# Nanobody substitutions against a Campylobacter RelE family toxin

The target is a type II toxin-antitoxin system RelE family toxin from an unclassified Campylobacter.

Target sequence: MQWRIDFHKEVYKEFEKIGKVDSLFIIDKLKEFEKSYSEEFEKELIKIKKIKKLKTKSNIYRLRLRTFRVLYAKNNGILRLLVVRVRHRKNAYQNLETLDNIVENFENKIEQE

Starting nanobody, numbered sequentially along the chain: QVQLAETGGGLVQPGGARTLSCAASESSIILYNMGWYRQAPGKPRELVAEITRSGGARYGDSLKGRFTISRDNAANTVNLQMNNLAPEDTALYYCNAKLILDASEDDYWGQGTQVTVSS

This is the structural model for those sequences.
Amino acid sequence: MQWRIDFHKEVYKEFEKIGKVDSLFIIDKLKEFEKSYSEEFEKELIKIKKIKKLKTKSNIYRLRLRTFRVLYAKNNGILRLLVVRVRHRKNAYQNLETLDNIVENFENKIEQE
Amino acid sequence: QVQLAETGGGLVQPGGARTLSCAASESSIILYNMGWYRQAPGKPRELVAEITRSGGARYGDSLKGRFTISRDNAANTVNLQMNNLAPEDTALYYCNAKLILDASEDDYWGQGTQVTVSS
Repeated sequence: MQWRIDFHKEVYKEFEKIGKVDSLFIIDKLKEFEKSYSEEFEKELIKIKKIKKLKTKSNIYRLRLRTFRVLYAKNNGILRLLVVRVRHRKNAYQNLETLDNIVENFENKIEQE
Repeated sequence: QVQLAETGGGLVQPGGARTLSCAASESSIILYNMGWYRQAPGKPRELVAEITRSGGARYGDSLKGRFTISRDNAANTVNLQMNNLAPEDTALYYCNAKLILDASEDDYWGQGTQVTVSS
């Protein structure tokens, strides 16, 4: 059983703003992340600060990819990661509270949609 | 940052064999594609072997099956088995790590271990 990455619908709008070249880079690296993902892999990336668990009400993780930040949530029960934000580093942490409901709903899923 | 330490170098007779070992610390090699490079005096550094996170290996053209790279993720080590050594294999051998997910980051290098093949 393998972990899979889904994108929240608003993230597609964020890719449009970022532009084609940078979006393809980010998507390519997220495919590599998906293929490599395990909780051990994540833990090791946290140790080197490539990933950080944010201090938010919900459990949001941040992955650094060049100047971009990818915010995601995870659900162990269904082996899914949900990308909830993709932004340039200077805009990535604005209004994080708006993500809490999305993340909490995702964390509580017990079957894939 | 990952720190890399090579061991196993030294003086070897022509036709001999030797295993180099690279011990990683401060980070797990599960995050990296790993490799061995070598540099003889006055020559550019050249690829000896690479092994991906998933275990796929490739070798420099001139080495023709004499060398085998392996990784042990649990021990956090990468080894290079060298067989049928010749004087042209004399070089400083470096362990190398490339962090996956971000090709723009610099490689990580050990200090190197000298292998000298002489009669």

Every structure, and every gain, loss or tie described here, is a computed estimate rather than a measurement.

## The CDR2 and CDR3 loops

Problem: What does Ser54→His, in CDR2, do to the starting binder?

Solution: Predicted affinity increases. Ser54 has no stable contact, whereas histidine hydrogen-bonds to target Glu32 and Ser36 and rests against Lys35 and Ser36. Its longer reach and polar ring probably outweigh the loss of a backbone hydrogen bond from binder Leu101 to target Glu32. This design becomes the reference, the best so far and the base for further substitutions.

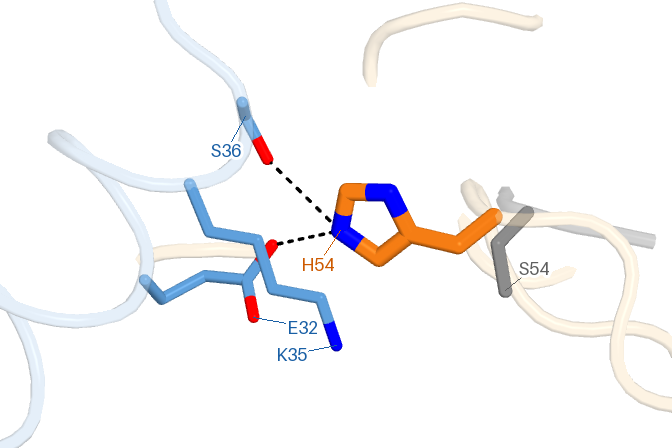
Ser54→His near target Glu32, Lys35 and Ser36, with the old side chain gray, the new one orange and target residues blue. Only one of the repeated predictions is pictured each time, with dashes for its possible hydrogen bonds; the text follows the consensus of the predictions, so the two can differ.

Problem: How does Ile100→Thr/Asp102→Trp fare in CDR3?

Solution: It ranks lower. Threonine keeps isoleucine's contacts with target Glu32 and Phe41. Tryptophan trades a salt bridge to target Lys50 for contact with Leu45, Lys50, Leu63 and Leu65 and a hydrogen bond to the Arg64 backbone. Binder Leu101 gains contacts too, but His54 loses its hydrogen bonds, so the extra CDR3 contact may come at CDR2's expense.

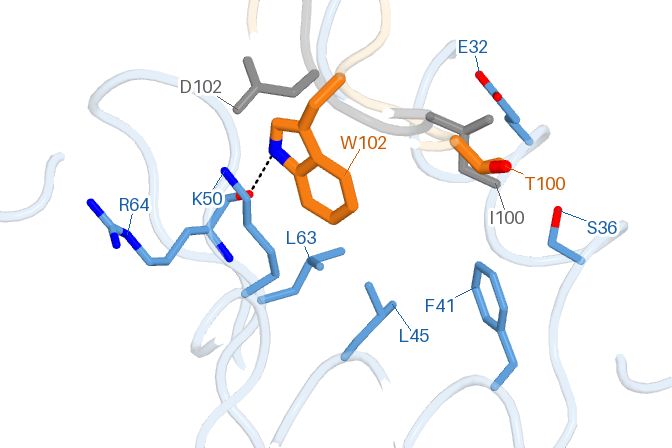
Ile100→Thr/Asp102→Trp with target Glu32, Phe41, Leu45, Lys50, Leu63 and Arg64.

Problem: What happens with Asp102→Ser alone?

Solution: The substitution is predicted to impair binding. The salt bridge to target Lys50 gives way to a backbone hydrogen bond with Lys29, and binder Leu101 regains its bond to target Glu32. In CDR2, however, Arg53 and His54 lose their hydrogen bonds, which may contribute to the decline.

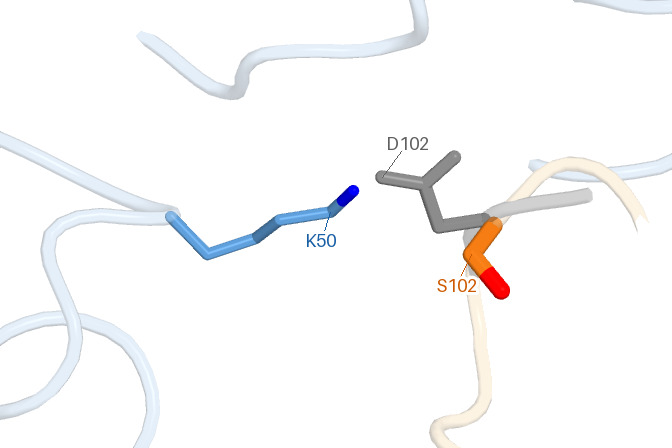
Asp102→Ser beside target Lys50.

Problem: How does His54→Arg compare with the reference?

Solution: Predicted affinity decreases. Arginine hydrogen-bonds to the backbone of target Lys35 but gives up histidine's bonds to Glu32 and Ser36. Neighboring binder Arg53 also loses its bond to the target Ser36 backbone. A compact ring seems to fit here better than a long, charged chain.

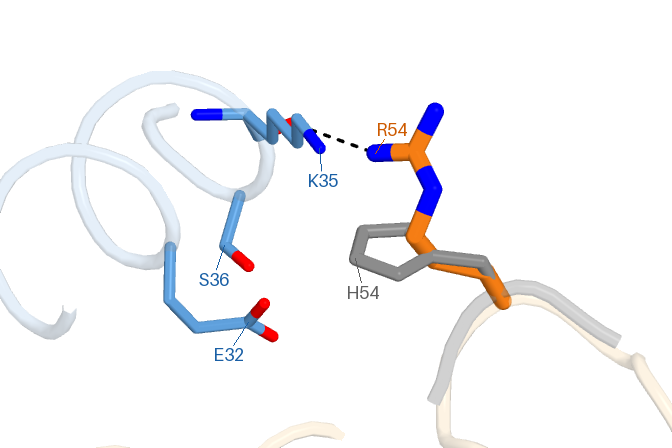
His54→Arg with target Glu32, Lys35 and Ser36.

Problem: What is the effect of Ile100→Leu/Asp102→Ser?

Solution: This design ranks higher and becomes the reference. Ser102 again exchanges the salt bridge for a backbone bond to target Lys29. Binder Leu101 regains its bond to target Glu32, while His54 loses its own. Since Asp102→Ser alone ranks lower, Leu100 makes the difference in this background. It touches target Glu32 and Phe41 just as isoleucine does, so its advantage may lie in shape, with branching farther from the backbone.

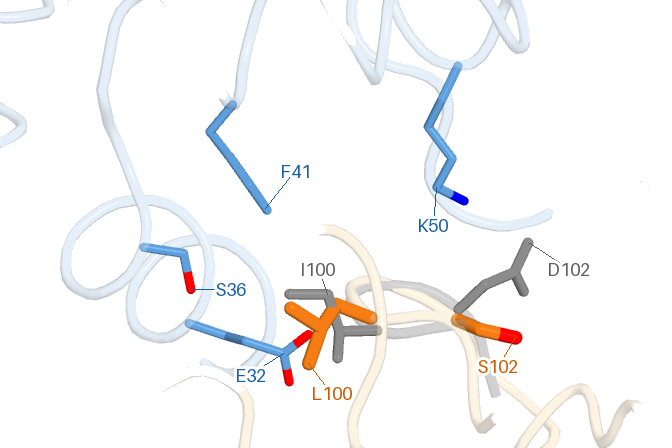
Ile100→Leu/Asp102→Ser with target Glu32, Ser36, Phe41 and Lys50.

## The surface around target Phe41

Problem: What follows from Leu101→Phe in CDR3?

Solution: Predicted affinity decreases sharply. Leucine lies against target Glu32, Phe33 and Phe41, and its backbone hydrogen-bonds to Glu32 and Lys50. Phenylalanine extends the side-chain contact to Lys29, Leu45, Lys50 and Leu65, but those backbone bonds disappear, as does the one from binder Ser102 to target Lys29. The larger ring may push the loop out of position.

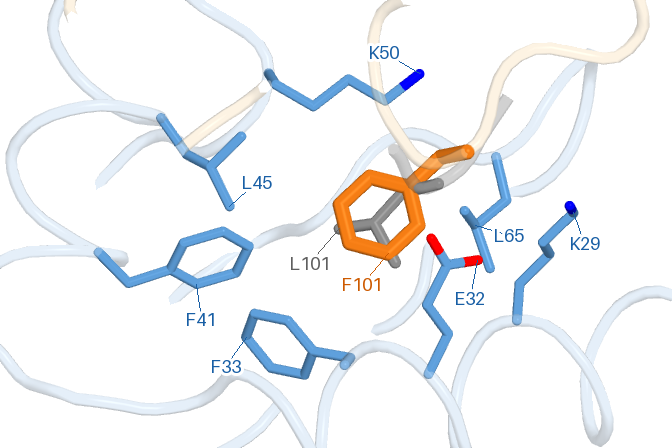
Leu101→Phe among target Lys29, Glu32, Phe33, Phe41, Leu45, Lys50 and Leu65.

Problem: How does the binder respond to Leu31→Met in CDR1?

Solution: It ranks far lower, and no reliable binding arrangement emerges. Leu31 sits against target Phe41, Glu44, Leu45 and Ile48, a mostly nonpolar stretch of helix. Methionine is also nonpolar, so its longer, unbranched, more flexible chain is a plausible cause.

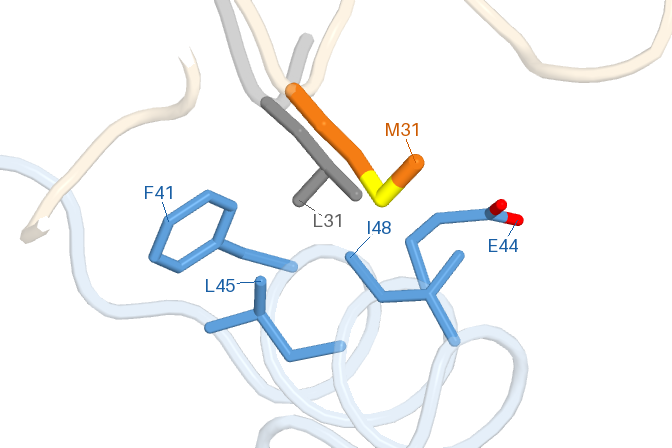
Leu31→Met with target Phe41, Glu44, Leu45 and Ile48.

Problem: What about Leu31→Trp/Ala103→Glu, spanning CDR1 and CDR3?

Solution: The pair is predicted to impair binding severely, leaving the complex uncertain. Tryptophan adds considerable bulk where leucine meets the target helix. Glutamate puts a charge where the small Ala103 touches target Phe25 and Arg66. Either could be responsible, and the nearby arginine is not enough to make the pair work.

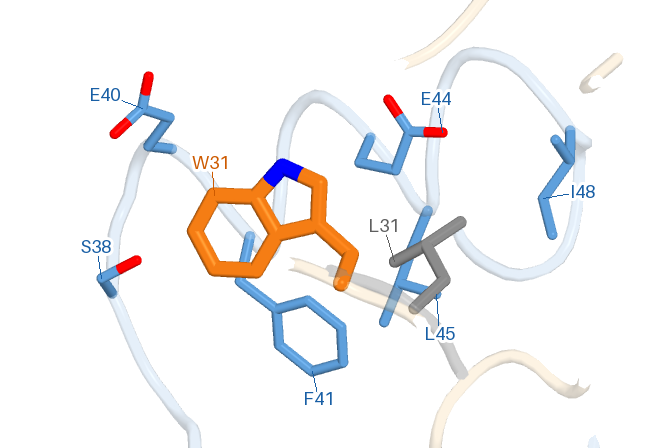
Leu31→Trp near target Glu40, Phe41, Glu44, Leu45 and Ile48.

Problem: Where does Leu101→Lys/Ser102→Ile rank?

Solution: It ranks far below the reference, with no dependable placement on the target. Lysine brings a charge to leucine's site beside target Phe33 and Phe41. Isoleucine adds a branched side chain where the Ser102 backbone bonds to target Lys29. Burying a charge would be costly, though the two effects cannot be separated.

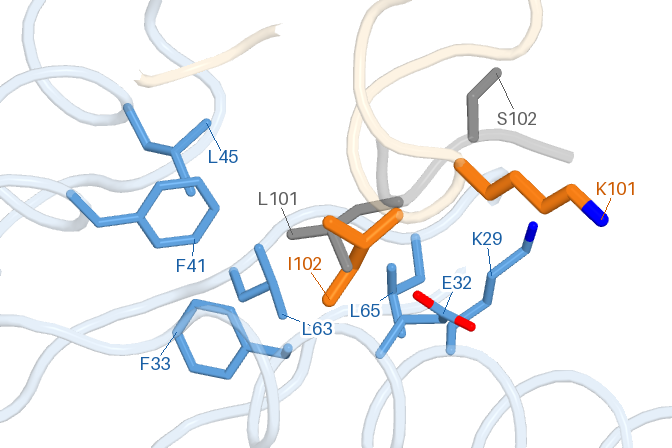
Leu101→Lys/Ser102→Ile with target Lys29, Glu32, Phe33 and Phe41.

Problem: What does Arg53→Asn/Leu101→Phe do?

Solution: Predicted affinity drops steeply, and the binder's position is unresolved. Arg53 in the reference hydrogen-bonds to the target Ser36 backbone and touches Phe41, which the shorter asparagine might not reach. Leu101→Phe already ranks far lower alone, so this says little about asparagine itself.

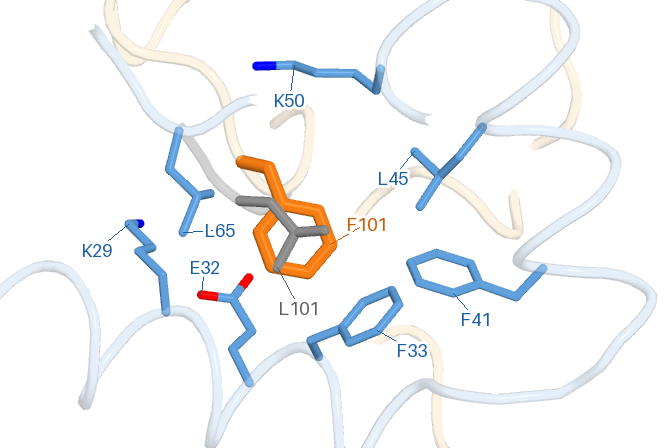
Leu101→Phe near target Lys29, Glu32, Phe33, Phe41 and Leu65.

## CDR2 and the flanking contacts

Problem: How does Arg53→Tyr/His54→Ser change the prediction?

Solution: The design ranks much lower. Tyrosine lies against target Lys35 and Ser36, without arginine's hydrogen bond to the Ser36 backbone or its Phe41 contact. Ser54 makes no lasting contact where histidine touches target Lys35 and Ser36. The reversal at 54 undoes an earlier gain and probably accounts for part of the loss.

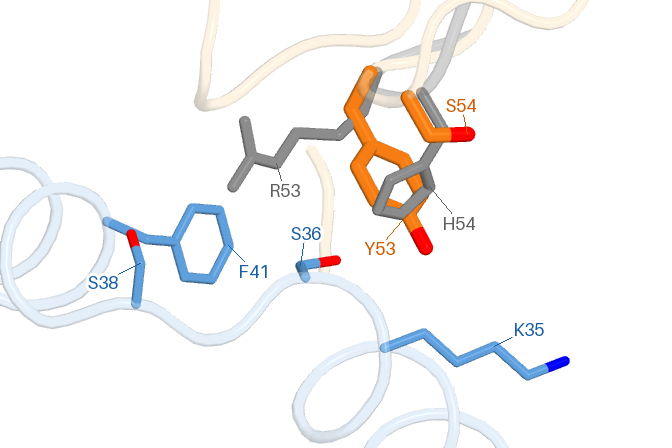
Arg53→Tyr/His54→Ser with target Lys35, Ser36, Ser38 and Phe41.

Problem: What comes of Leu31→Thr/Leu101→Gln?

Solution: Predicted affinity decreases greatly, and no trustworthy complex forms in the model. Both leucines touch target Phe41, with Leu31 also meeting Leu45 and Ile48, and Leu101 meeting Phe33. Polar replacements are likely poor partners for these nonpolar residues, although neither is tested separately.

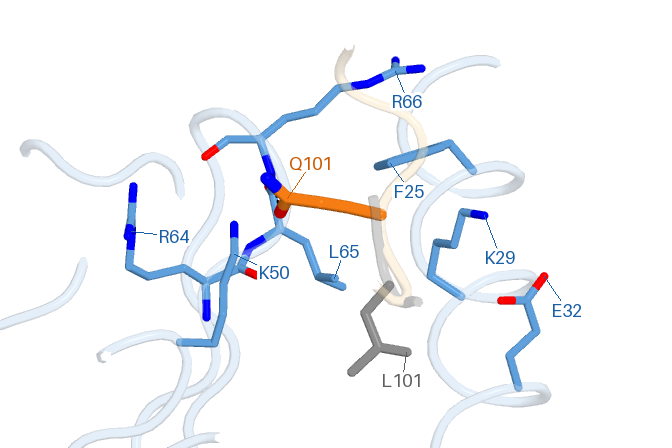
Leu101→Gln near target Phe25, Lys29, Glu32, Lys50 and Leu65.

Problem: What is the result of Ser27→Leu in CDR1?

Solution: It is predicted to impair binding strongly, and the docking becomes uncertain. Ser27 only grazes target Ile48, so the contacts do not explain a loss this large. Leucine might crowd the edge of the interface or alter the shape of CDR1.

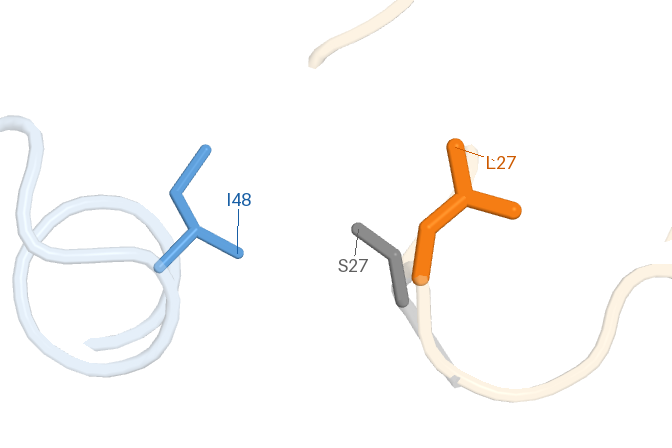
Ser27→Leu near target Ile48, with the variant laid onto the earlier design's pose.

Problem: How does Arg53→Lys compare?

Solution: Predicted affinity is essentially unchanged, and the reference keeps Arg53. Lysine lacks the hydrogen bond to the target Ser36 backbone but lies against Ser36 and Phe41. That bond therefore seems dispensable when a long, positively charged side chain still reaches this surface.

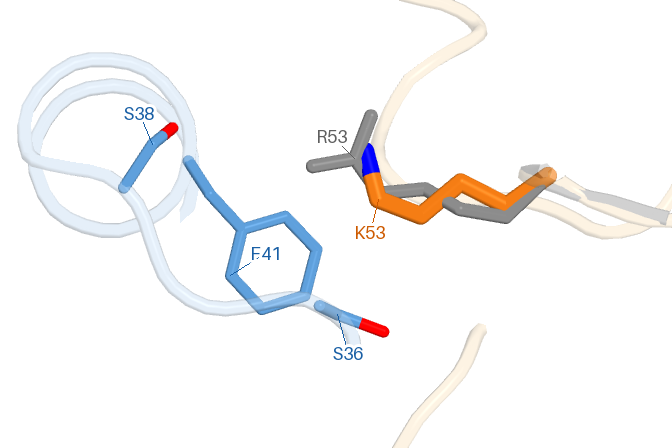
Arg53→Lys with target Ser36, Ser38 and Phe41.

Problem: What happens with Ile30→Met/Leu100→Lys?

Solution: The design falls far down the ranking and has no well-defined binding mode. In the reference, Ile30 rests against target Glu40 and Glu44, and Leu100 against Glu32 and Phe41. Both become flexible, unbranched chains that may fit less snugly, and lysine adds a charge near target Phe41. Their separate effects are unknown.

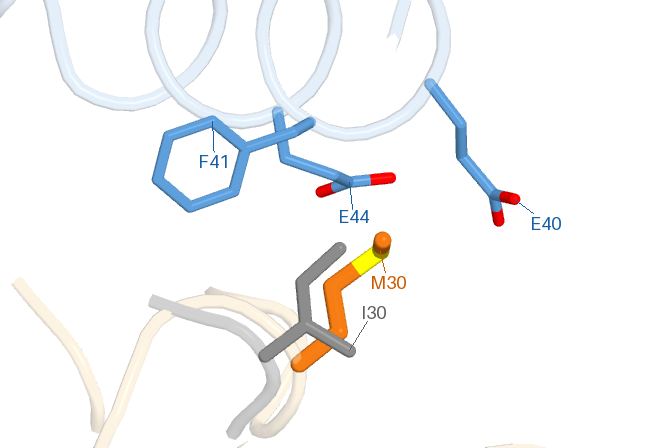
Ile30→Met beside target Glu40, Phe41 and Glu44.

## The CDR1 and CDR3 contacts

Problem: How does Leu31→Val/Ser104→Gly fare?

Solution: It is predicted to improve binding and becomes the reference. Valine keeps the contacts with target Phe41, Glu44 and Leu45 but not Ile48, and binder Leu101 loses its Phe41 contact. Neither serine nor glycine at 104 touches the target consistently. The contacts do not explain the gain, which could reflect valine's compact fit, glycine's backbone freedom in CDR3, or both.

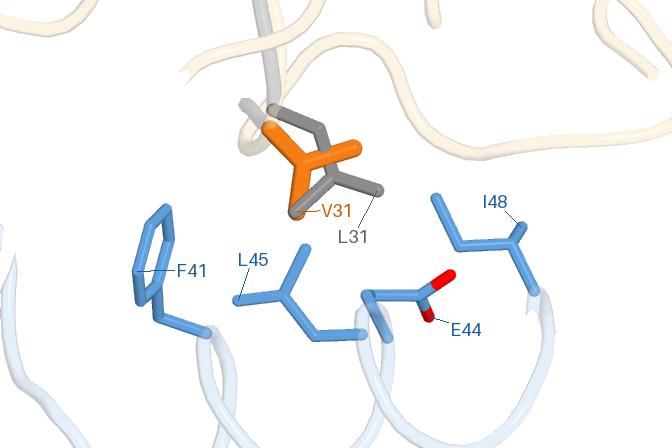
Leu31→Val with target Phe41, Glu44, Leu45 and Ile48.

Problem: What is the effect of Leu101→Val/Ala103→Tyr?

Solution: Predicted affinity decreases by a wide margin, and the binder cannot be placed reliably. Leu101 in the current reference reaches target Glu32, Phe33 and Leu63, where valine may fall short. Tyrosine may be too large for alanine's spot beside target Phe25 and Arg66. Either could drive the result.

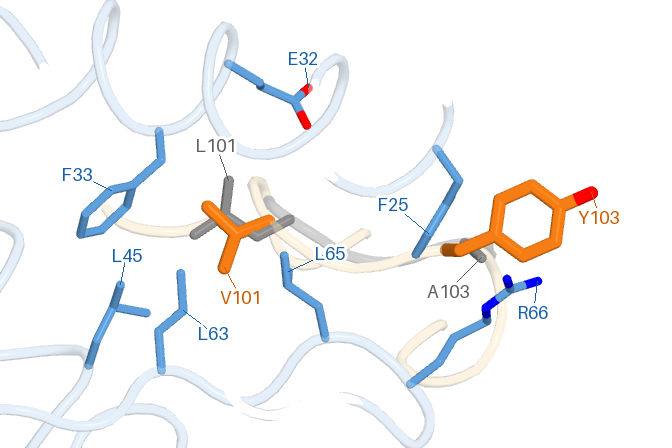
Leu101→Val/Ala103→Tyr with target Phe25, Glu32, Phe33, Leu63 and Arg66.

Problem: Where does Arg53→Tyr/Leu101→Phe rank?

Solution: It ranks far lower. Tyr53 hydrogen-bonds to the backbone of target Glu32 instead of Ser36 and leaves Phe41. Phe101 touches target Lys29, Phe33, Lys50 and Leu65, keeping the backbone bond to Lys50 but not to Glu32. Binder Leu100, Ser102 and Ala103 lose their links to target Glu32, Lys29 and Phe25, respectively. As with Phe101 alone, the CDR3 loop appears to be displaced.

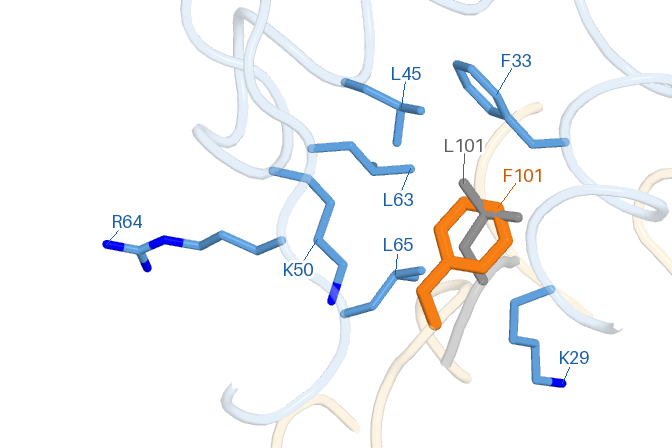
Leu101→Phe among target Lys29, Phe33, Lys50, Leu63 and Leu65.

Problem: What does Leu99→Val do in CDR3?

Solution: A large decrease in affinity is predicted. Valine still touches target Ile48, but adjacent binder Leu100 loses contact with target Glu32. That modest difference hardly explains the size of the drop. Branching close to the backbone may alter how the loop sits.

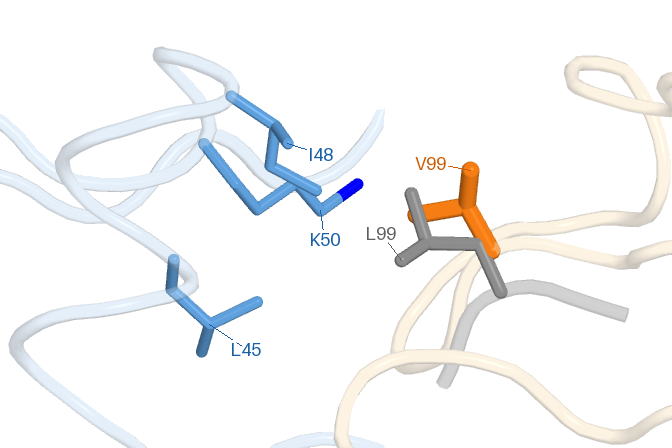
Leu99→Val with target Leu45, Ile48 and Lys50.

## The complete interface

The best design carries Leu31→Val/Ser54→His/Ile100→Leu/Asp102→Ser/Ser104→Gly. It ranks far higher than the starting nanobody, and its interface is predicted with confidence.

Final sequence: QVQLAETGGGLVQPGGARTLSCAASESSIIVYNMGWYRQAPGKPRELVAEITRHGGARYGDSLKGRFTISRDNAANTVNLQMNNLAPEDTALYYCNAKLLLSAGEDDYWGQGTQVTVSS

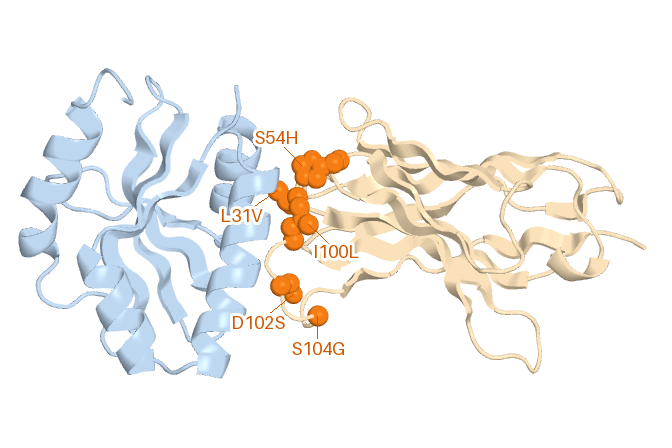
The whole final complex, with the target pale blue, the binder pale orange and side chains that differ from the start as orange spheres.

The predictions favor branched, nonpolar side chains of moderate size on the target's helical surface. In CDR1, Val31 meets target Phe41, Glu44 and Leu45, while Ile30 and Ser28 lie along the acidic edge at Glu44. In CDR3, leucines at 99, 100 and 101 together cover target Ile48, Phe41, Glu32, Phe33 and Leu63. Every design that replaces Leu101 ranks far lower.

The predictions also favor a CDR3 backbone that can hydrogen-bond to target Lys29, Glu32 and Lys50, with small residues at 102 to 104 and Ala103 beside target Phe25 and Arg66. Ser102 is favored only together with Leu100, and Val31 and Gly104 are supported only as a pair. In CDR2, the preference is for histidine at 54, against target Lys35 and Ser36, and arginine or lysine at 53, reaching target Ser36 and Phe41.

The substitutions to avoid on their own evidence are Ser27→Leu, Leu31→Met, His54→Arg, Leu99→Val and Leu101→Phe. Pairs that put polar or charged groups in place of the leucines, or add large aromatic rings, are disfavored too. Additional contact is not enough to raise predicted affinity here, and it can come at the cost of the hydrogen bonds that appear to position the loops.